The target is thioredoxin from Thioalkalivibrio.

Target sequence: MSQSSSADKPGASGDLPALDAGGFHHRLQEVPGAAVVLFTRRGCSACHAMGDALRRWQVEGDAPALFCVDAEVDTALVREFEVFHLPALFVFVDGEYHGPLQTPPRVPLLRQALQARLRLPPEEAP

Starting nanobody, numbered sequentially along the chain: QVQLQESGGGLVQAGGSLRLSCAASGTTFSSADMGWYRQAPGKERELVAGITNDGWIIYADSVKSRFTISRDNAKNTVYLQMNSLKPEDTAVYYCAAKTFDGTFEEYWGQGTQVTVSS

The predicted pose of the binder on its target:
């Protein structure tokens, strides 16, 4: 198999590192502090808007570690987190599930939502 | 404000079929993501099937191939066709709606009982 073209995976959020079911928990355990995971689907305009906001947040320099999951491919993760509304955002702290983010796709609101979520105790994972 | 009303539950023999309906009122149904959950006595509520406003579908492994979710936006209704029913499918089934219009909202019906006898 040739070196991949580095083309984005279908349904992935472009530049965000993708996680699959095989590597999800291992990769998140490697992230100190906060990480935010976007569940996304190709052909979902709201998902693309959220992906764009997350990438803009990275450019601003104060984003947490950001990842995406392709909900059409990683059905085991979709079932684990009981995702049927997309886009979905979940916060992990030091590799442990912390809770969902529910926010419009705008950097100031993402920043505010994350800070509010981090002040709350962790929820049980679905 | 959204109101959800389930119907179609009842008693059925194992191997039988039921069709659940969930009628929604008071919102723009076509923009809502819809789901069916179930809760058996003494167990946590679990997602059975979901369908997004644009038709993307997910099923729990335990019901895949036996259950079919569908939606009729003209009637503001989501359906769950349940075939090859097993006693383990016995539960209260709840319809749920998730919407986003500047804020995230989650709505639940009151539930309908499904009982599958051996």
């Amino acid at each position: 198999m040739s070196q991949s073209s580095s083309a984005d995976k279908p349904g992935a959020s472009g530049d965000l590192p993708a996680l699959d079911a095989g590597g999800f928990h291992h990769r998140l355990q490697e992230v100190p502090g906060a990480a935010v995971v976007l569940f996304t689907r190709r052909g979902c305009s709201a998902c693309h808007a959220m992906g764009d906001a997350l990438r803009r947040w990275q450019v601003e320099g104060d984003a947490p570690a950001l990842f995406c999951v392709d909900a059409e491919v990683d059905t085991a993760l979709v079932r684990e987190f009981e995702v049927f509304h997309l886009p979905a955002l979940f916060v992990f702290v030091d590799g442990e599930y912390h809770g969902p983010l529910q926010t419009p796709p705008r950097v100031p609101l993402l920043r505010q939502a994350l800070q509010a979520r981090l002040r709350l105790p962790p929820e049980e994972a679905p | 404000q959204v109101q959800l009303q389930e119907s179609g539950g009842g008693l059925v023999q194992a191997g039988g079929s039921l069709r659940l309906s969930c009628a929604a009122s008071g919102t723009t149904f076509s923009s809502a993501d819809m789901g069916w959950y179930r809760q058996a006595p003494g167990k946590e509520r679990e997602l059975v099937a979901g369908i997004t406003n644009d038709g993307w579908i997910i099923y729990a492994d335990s019901v895949k191939s036996r259950f079919t979710i569908s939606r009729d936006n003209a009637k503001n209704t989501v359906y769950l066709q349940m075939n090859s029913l097993k006693p383990e499918d016995t539960a209260v089934y709840y319809c749920a709606a998730k919407t986003f219009d500047g804020t995230f909202e989650e709505y639940w019906g009151q539930g309908t009982q499904v009982t599958v006898s051996s």

Nothing here is measured: all structures and binding effects are computational predictions.

## Candidate 1

What's the likely effect of mutating the nanobody's isoleucine 58 to threonine (CDR2) and phenylalanine 100 to aspartate (CDR3)?

A predicted gain in binding. Thr58 keeps target Phe84 but gives up Val78 and Arg79, while Asp100 leaves target Pro104 to graze Ala46 and His85. Binder Trp56 gains packing against Phe84, which may outweigh those losses. This becomes the current lead.

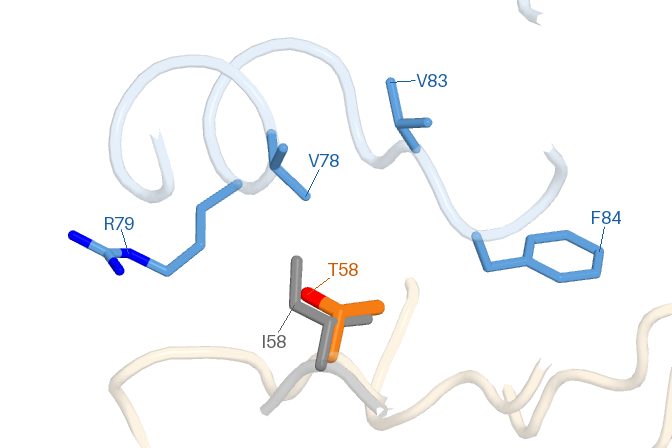
Isoleucine 58 (gray) to threonine (orange), with target Val78, Arg79, Val83 and Phe84 in blue. Dashes in these pictures mark polar contacts in a single prediction; the text goes by what most predictions agree on, which may be fewer bonds.

## Candidate 2

Is it favourable to mutate aspartate 33 to threonine and methionine 34 to glutamine (CDR1), plus glycine 102 to threonine and glutamate 106 to leucine (CDR3)?

Strongly unfavourable, by prediction. Asp33 rests against target Phe84 and His85 and hydrogen-bonds to His85, whereas the other three have little or no contact. Disturbing Asp33 is a plausible cause, but the variant yields no reliable complex to inspect.

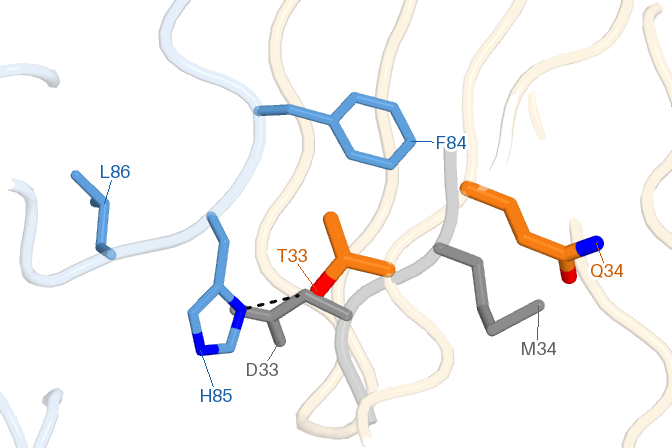
Aspartate 33 to threonine and methionine 34 to glutamine, with target Phe84, His85 and Leu86.

## Candidate 3

In your view, is aspartate 33 to asparagine with phenylalanine 104 to tyrosine (CDR3) a gain or a loss?

Seemingly a large loss in predicted binding, with no dependable placement. Though conservative, these mutations alter both the hydrogen-bond partner of target His85 and the ring lying against target Gln102, Thr103 and Pro104. Either could be responsible.

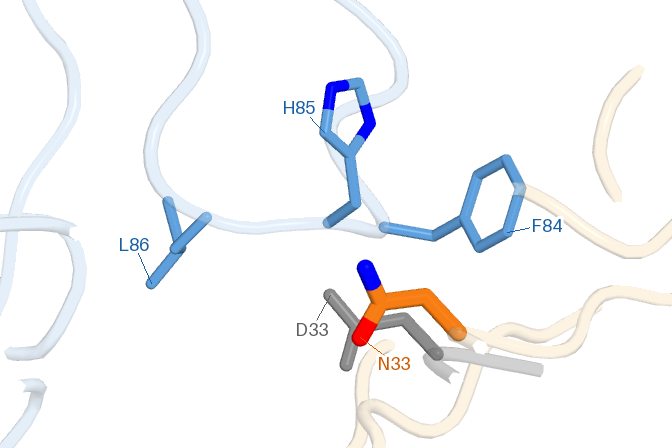
Aspartate 33 to asparagine, with target Phe84, His85 and Leu86.

## Candidate 4

If glycine 35 to aspartate (CDR1) and glycine 102 to lysine were introduced, would binding suffer?

Yes, predicted binding would suffer badly, leaving the nanobody's position uncertain. Gly35 brushes target Phe84, while Gly102 has no consistent partner. A charged side chain may fit poorly beside that hydrophobic ring.

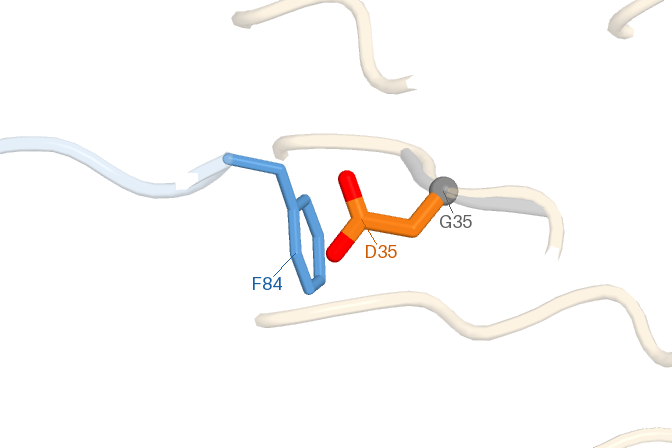
Glycine 35 to aspartate, overlaid on the earlier pose, with target Phe84.

## Candidate 5

Judge aspartate 33 to tyrosine with tyrosine 59 to glutamine (CDR2): does binding drop?

Yes, predicted binding drops steeply, and no convincing complex emerges. Tyrosine may be too bulky where Asp33 meets target Phe84 and His85. Tyr59 only skims target Arg79, but its replacement could also matter.

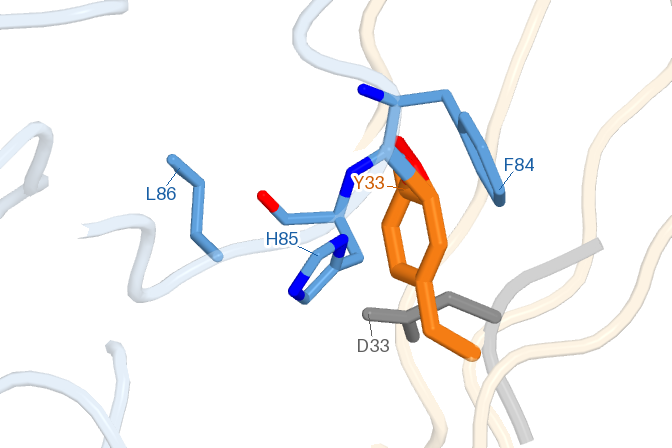
Aspartate 33 to tyrosine, with target Phe84, His85 and Leu86.

## Candidate 6

Should you expect threonine 52 to arginine (CDR2) and aspartate 100 to phenylalanine to leave binding intact?

No, expect it to become much worse, with no clear binding mode. Thr52 lightly touches target Arg41 and Phe84, so arginine may bring crowding and charge repulsion. Phe100 is less suspect, since the starting design accommodates it.

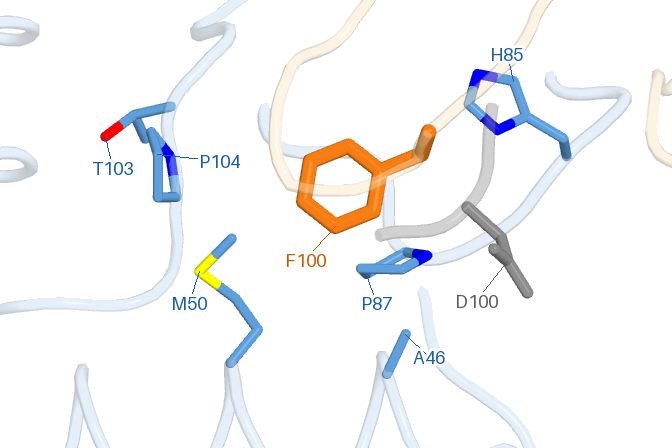
Aspartate 100 to phenylalanine, with target Ala46, His85, Thr103 and Pro104.

## Candidate 7

What's the likely effect of threonine 52 to isoleucine and tyrosine 59 to tryptophan?

A large predicted loss. Ile52 adds glancing contacts with target His85 and Leu86, and Trp59, like tyrosine, merely skims target Arg79. Binder Trp56 loses its packing against target Phe84, suggesting that added bulk disturbs this aromatic pair.

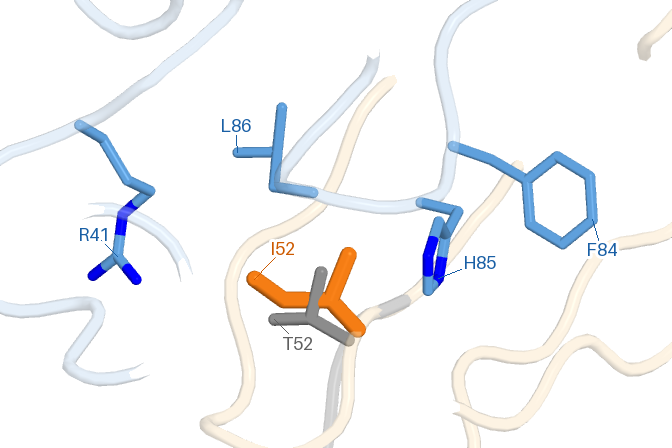
Threonine 52 to isoleucine, with target Arg41, Phe84, His85 and Leu86.

## Candidate 8

Is threonine 52 to isoleucine with aspartate 54 to proline (CDR2) favourable or unfavourable?

Very unfavourable in the prediction, which cannot settle on a complex. Proline cannot reproduce Asp54's salt bridge to target Arg41 and may distort the loop. Ile52 may share the blame.

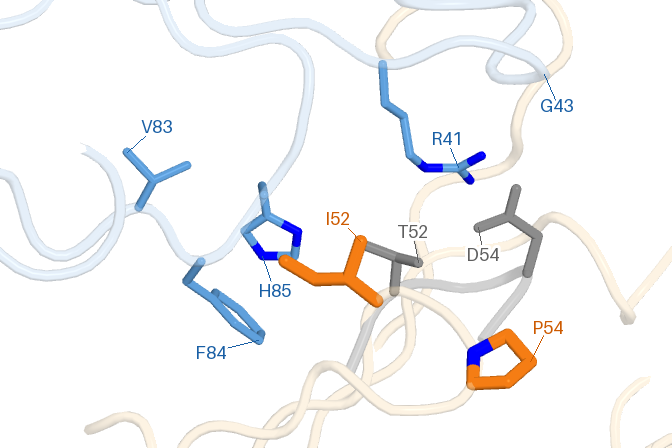
Threonine 52 to isoleucine and aspartate 54 to proline, with target Arg41, Phe84 and His85.

## Candidate 9

Would you call tyrosine 59 to glutamate with lysine 98 to threonine (CDR3) a gain or a loss?

Seemingly a heavy loss in computed binding. Position 59 still grazes target Arg79, and position 98 still rests against target His85. Binder Phe104 loses its packing with target Pro104, but the contacts hardly explain so large a drop.

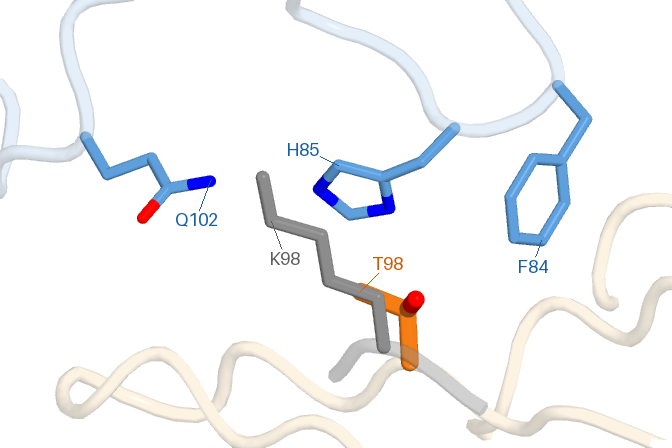
Lysine 98 to threonine, with target Phe84, His85 and Gln102.

## Candidate 10

Would binding suffer from aspartate 33 to glutamate, glycine 35 to arginine, threonine 58 to valine and lysine 98 to glycine?

Yes, it is predicted to suffer severely, and the new contacts are unresolved. All four original residues touch target Phe84 or His85. Longer side chains at 33 and 35 may crowd that pair, while Gly98 leaves no side chain to support His85.

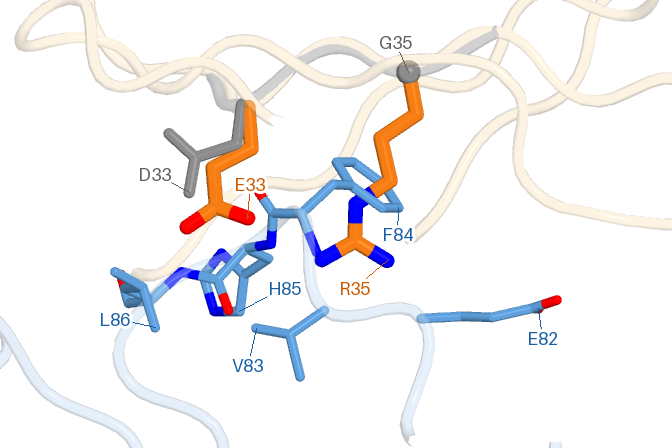
Aspartate 33 to glutamate and glycine 35 to arginine, overlaid on the earlier pose, with target Glu82, Phe84 and His85.

## Candidate 11

Judge aspartate 33 to valine, threonine 52 to valine, threonine 99 to serine (CDR3) and aspartate 100 to glutamate: does binding drop?

Yes, modelled binding drops sharply, with no trustworthy arrangement. Valine's side chain cannot make Asp33's hydrogen bond to target His85. That is one possible cause, as the other three positions touch the target only lightly in the current lead.

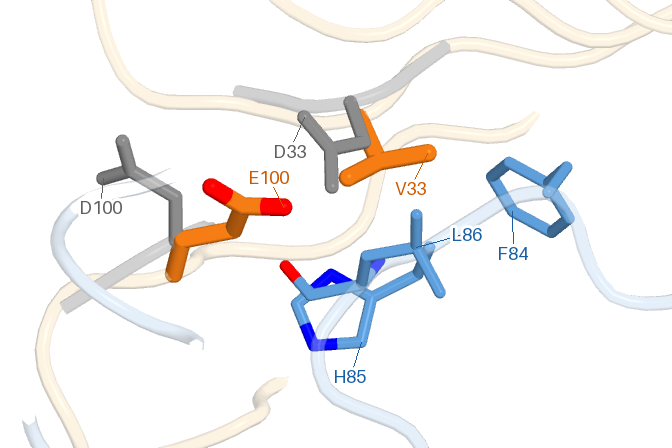
Aspartate 33 to valine and aspartate 100 to glutamate, overlaid on the earlier pose, with target Phe84, His85 and Leu86.

## Candidate 12

Should you expect aspartate 33 to serine and threonine 52 to serine to leave binding intact, or change it?

Expect a change for the better. Ser33 preserves the packing with target Phe84 and His85 and the hydrogen bond to His85, so these need no negative charge. Ser52 still brushes Phe84.

The smaller residues may allow a closer fit: binder Trp56 gains target Val83, and binder Asp100 settles against His85. Binder Lys64 also no longer lies near the like-charged target Arg79. Both serines join the current lead.

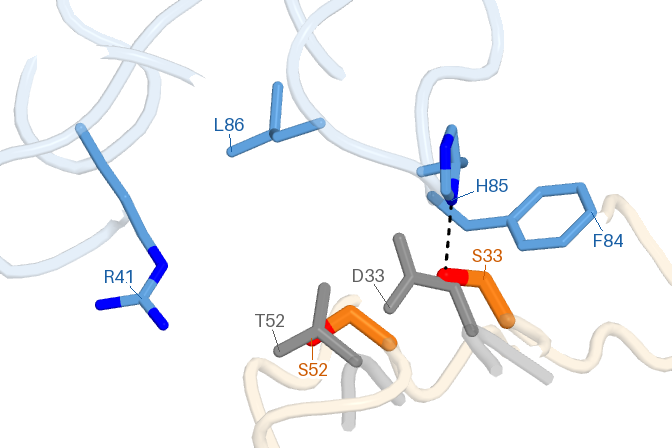
Aspartate 33 to serine and threonine 52 to serine, with target Arg41, Phe84 and His85.

## Candidate 13

What's the likely effect of alanine 32 to tyrosine (CDR1), with aspartate 101 to glutamate, phenylalanine 104 to histidine and glutamate 105 to lysine (CDR3)?

A predicted gain. His104 stays against target Gln102 and adds a hydrogen bond to it, giving up Thr103 and Pro104. Binder Asp100 switches from packing against target His85 to hydrogen-bonding with it. These bonds may explain the gain, though the other three mutations, which lack stable target contacts, could act indirectly. All four enter the current lead.

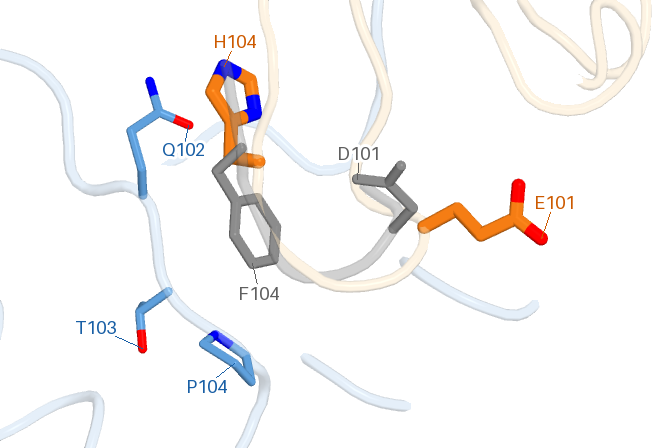
Phenylalanine 104 to histidine and aspartate 101 to glutamate, with target Gln102, Thr103 and Pro104.

## Candidate 14

Is aspartate 54 to tyrosine with tyrosine 59 to histidine favourable or unfavourable?

Markedly unfavourable for predicted binding, with no credible docking. A neutral ring cannot replace the salt bridge to target Arg41. This echoes candidate 8, although neither tests position 54 alone.

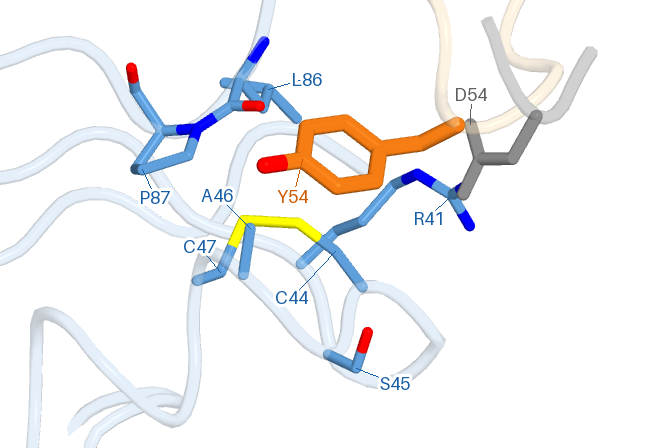
Aspartate 54 to tyrosine, overlaid on the earlier pose, with target Arg41, Cys44 and Leu86.

## Candidate 15

In your view, is aspartate 100 to phenylalanine with histidine 104 to phenylalanine a gain or a loss?

Seemingly a loss in modelled binding. Phe100 lies against target Thr103 and Pro104, and Phe104 against target Gln102, but these positions lose their hydrogen bonds to His85 and Gln102. Hydrophobic contact apparently does not compensate.

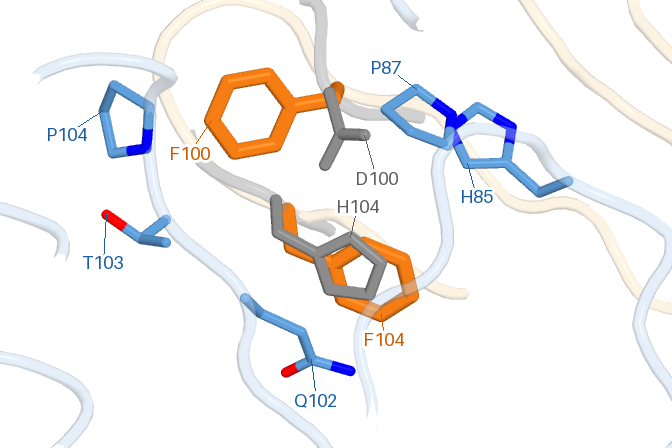
Aspartate 100 to phenylalanine and histidine 104 to phenylalanine, with target His85, Gln102, Thr103 and Pro104.

## Candidate 16

If serine 52 to alanine and threonine 58 to valine were introduced, would binding suffer?

No, predicted binding would hold about steady. Ala52 still grazes target Phe84, suggesting that the hydroxyl is dispensable. Val58 keeps Phe84 and adds target Val78, without evident net benefit. The current lead stays unchanged.

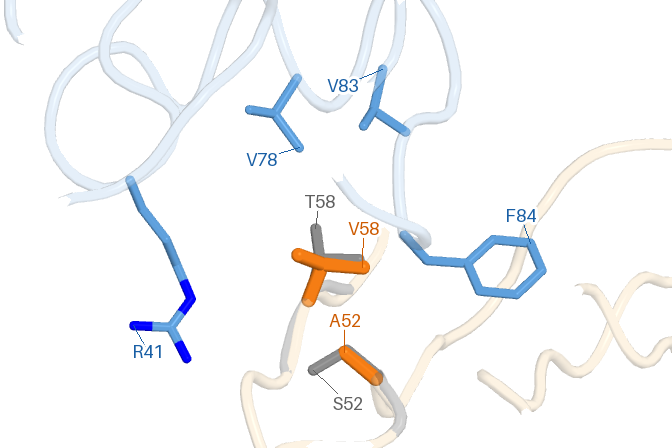
Threonine 58 to valine and serine 52 to alanine, with target Arg41, Val78 and Phe84.

## Candidate 17

Judge serine 33 to lysine with threonine 58 to glutamate: does binding drop?

Yes, computed binding plunges, and the geometry becomes uncertain. Both original residues sit against target Phe84, where long, charged side chains may be hard to bury. Ser33's hydrogen bond to target His85 is also at risk.

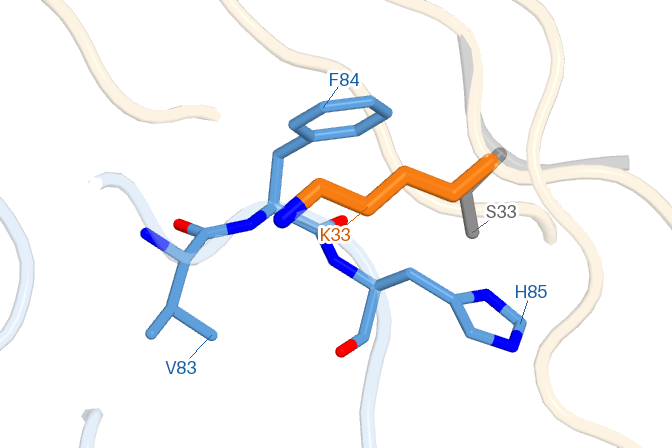
Serine 33 to lysine, overlaid on the earlier pose, with target Val83, Phe84 and His85.

## Candidate 18

Should you expect glycine 35 to arginine and threonine 99 to valine to leave binding intact, or change it?

Expect a large change for the worse, with no well-defined complex. Gly35 and Thr99 only brush target Phe84 and His85, respectively. As in candidates 4 and 10, position 35 may lack room for a charged side chain.

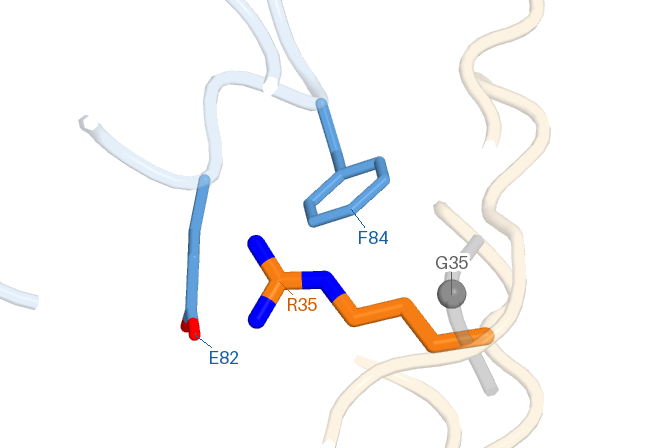
Glycine 35 to arginine, with target Glu82 and Phe84.

## What this target wants

The best design is candidate 13, which also carries the mutations of candidates 1 and 12. Its interface is confidently modelled, and it is predicted to bind far better than the start.

Final sequence: QVQLQESGGGLVQAGGSLRLSCAASGTTFSSYSMGWYRQAPGKERELVAGISNDGWITYADSVKSRFTISRDNAKNTVYLQMNSLKPEDTAVYYCAAKTDEGTHKEYWGQGTQVTVSS

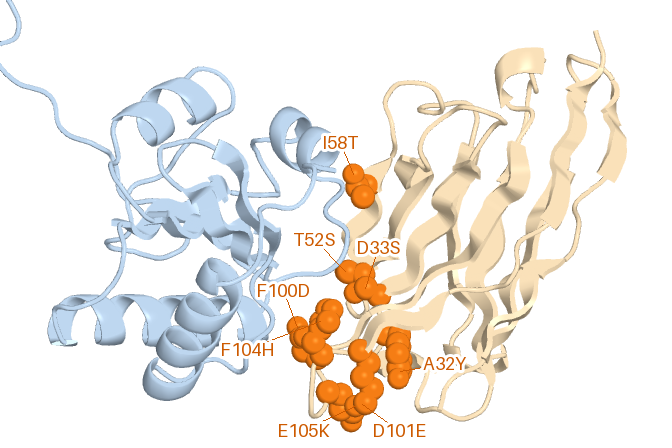
The final complex, with the target pale blue, the binder pale orange and side chains that differ from the start as orange spheres.

The predictions favour a binder that encloses the target loop bearing Phe84 and His85. Binder Tyr37, Leu47 and Trp56 give Phe84 aromatic and hydrophobic neighbours, helped by threonine or valine at 58. Trp56 also reaches target Arg41, Ala71, Val78, Val83 and Leu86, while Leu47 makes a backbone hydrogen bond with target Glu82. Binder Lys98 and a small hydrogen-bonding residue at 33, preferably serine, meet both Phe84 and His85.

Around this core, the predictions favour matched polar partners. Binder Asp54 and Asp61 form salt bridges with target Arg41 and Arg79, and binder Asp100 and His104 hydrogen-bond to target His85 and Gln102.

They disfavour bulky or branched residues at 33, charge at 35, anything bulkier than threonine at 52, replacing Asp54 or Tyr59, and phenylalanines at 100 and 104. Because every candidate combines mutations, these preferences for individual positions remain inferences.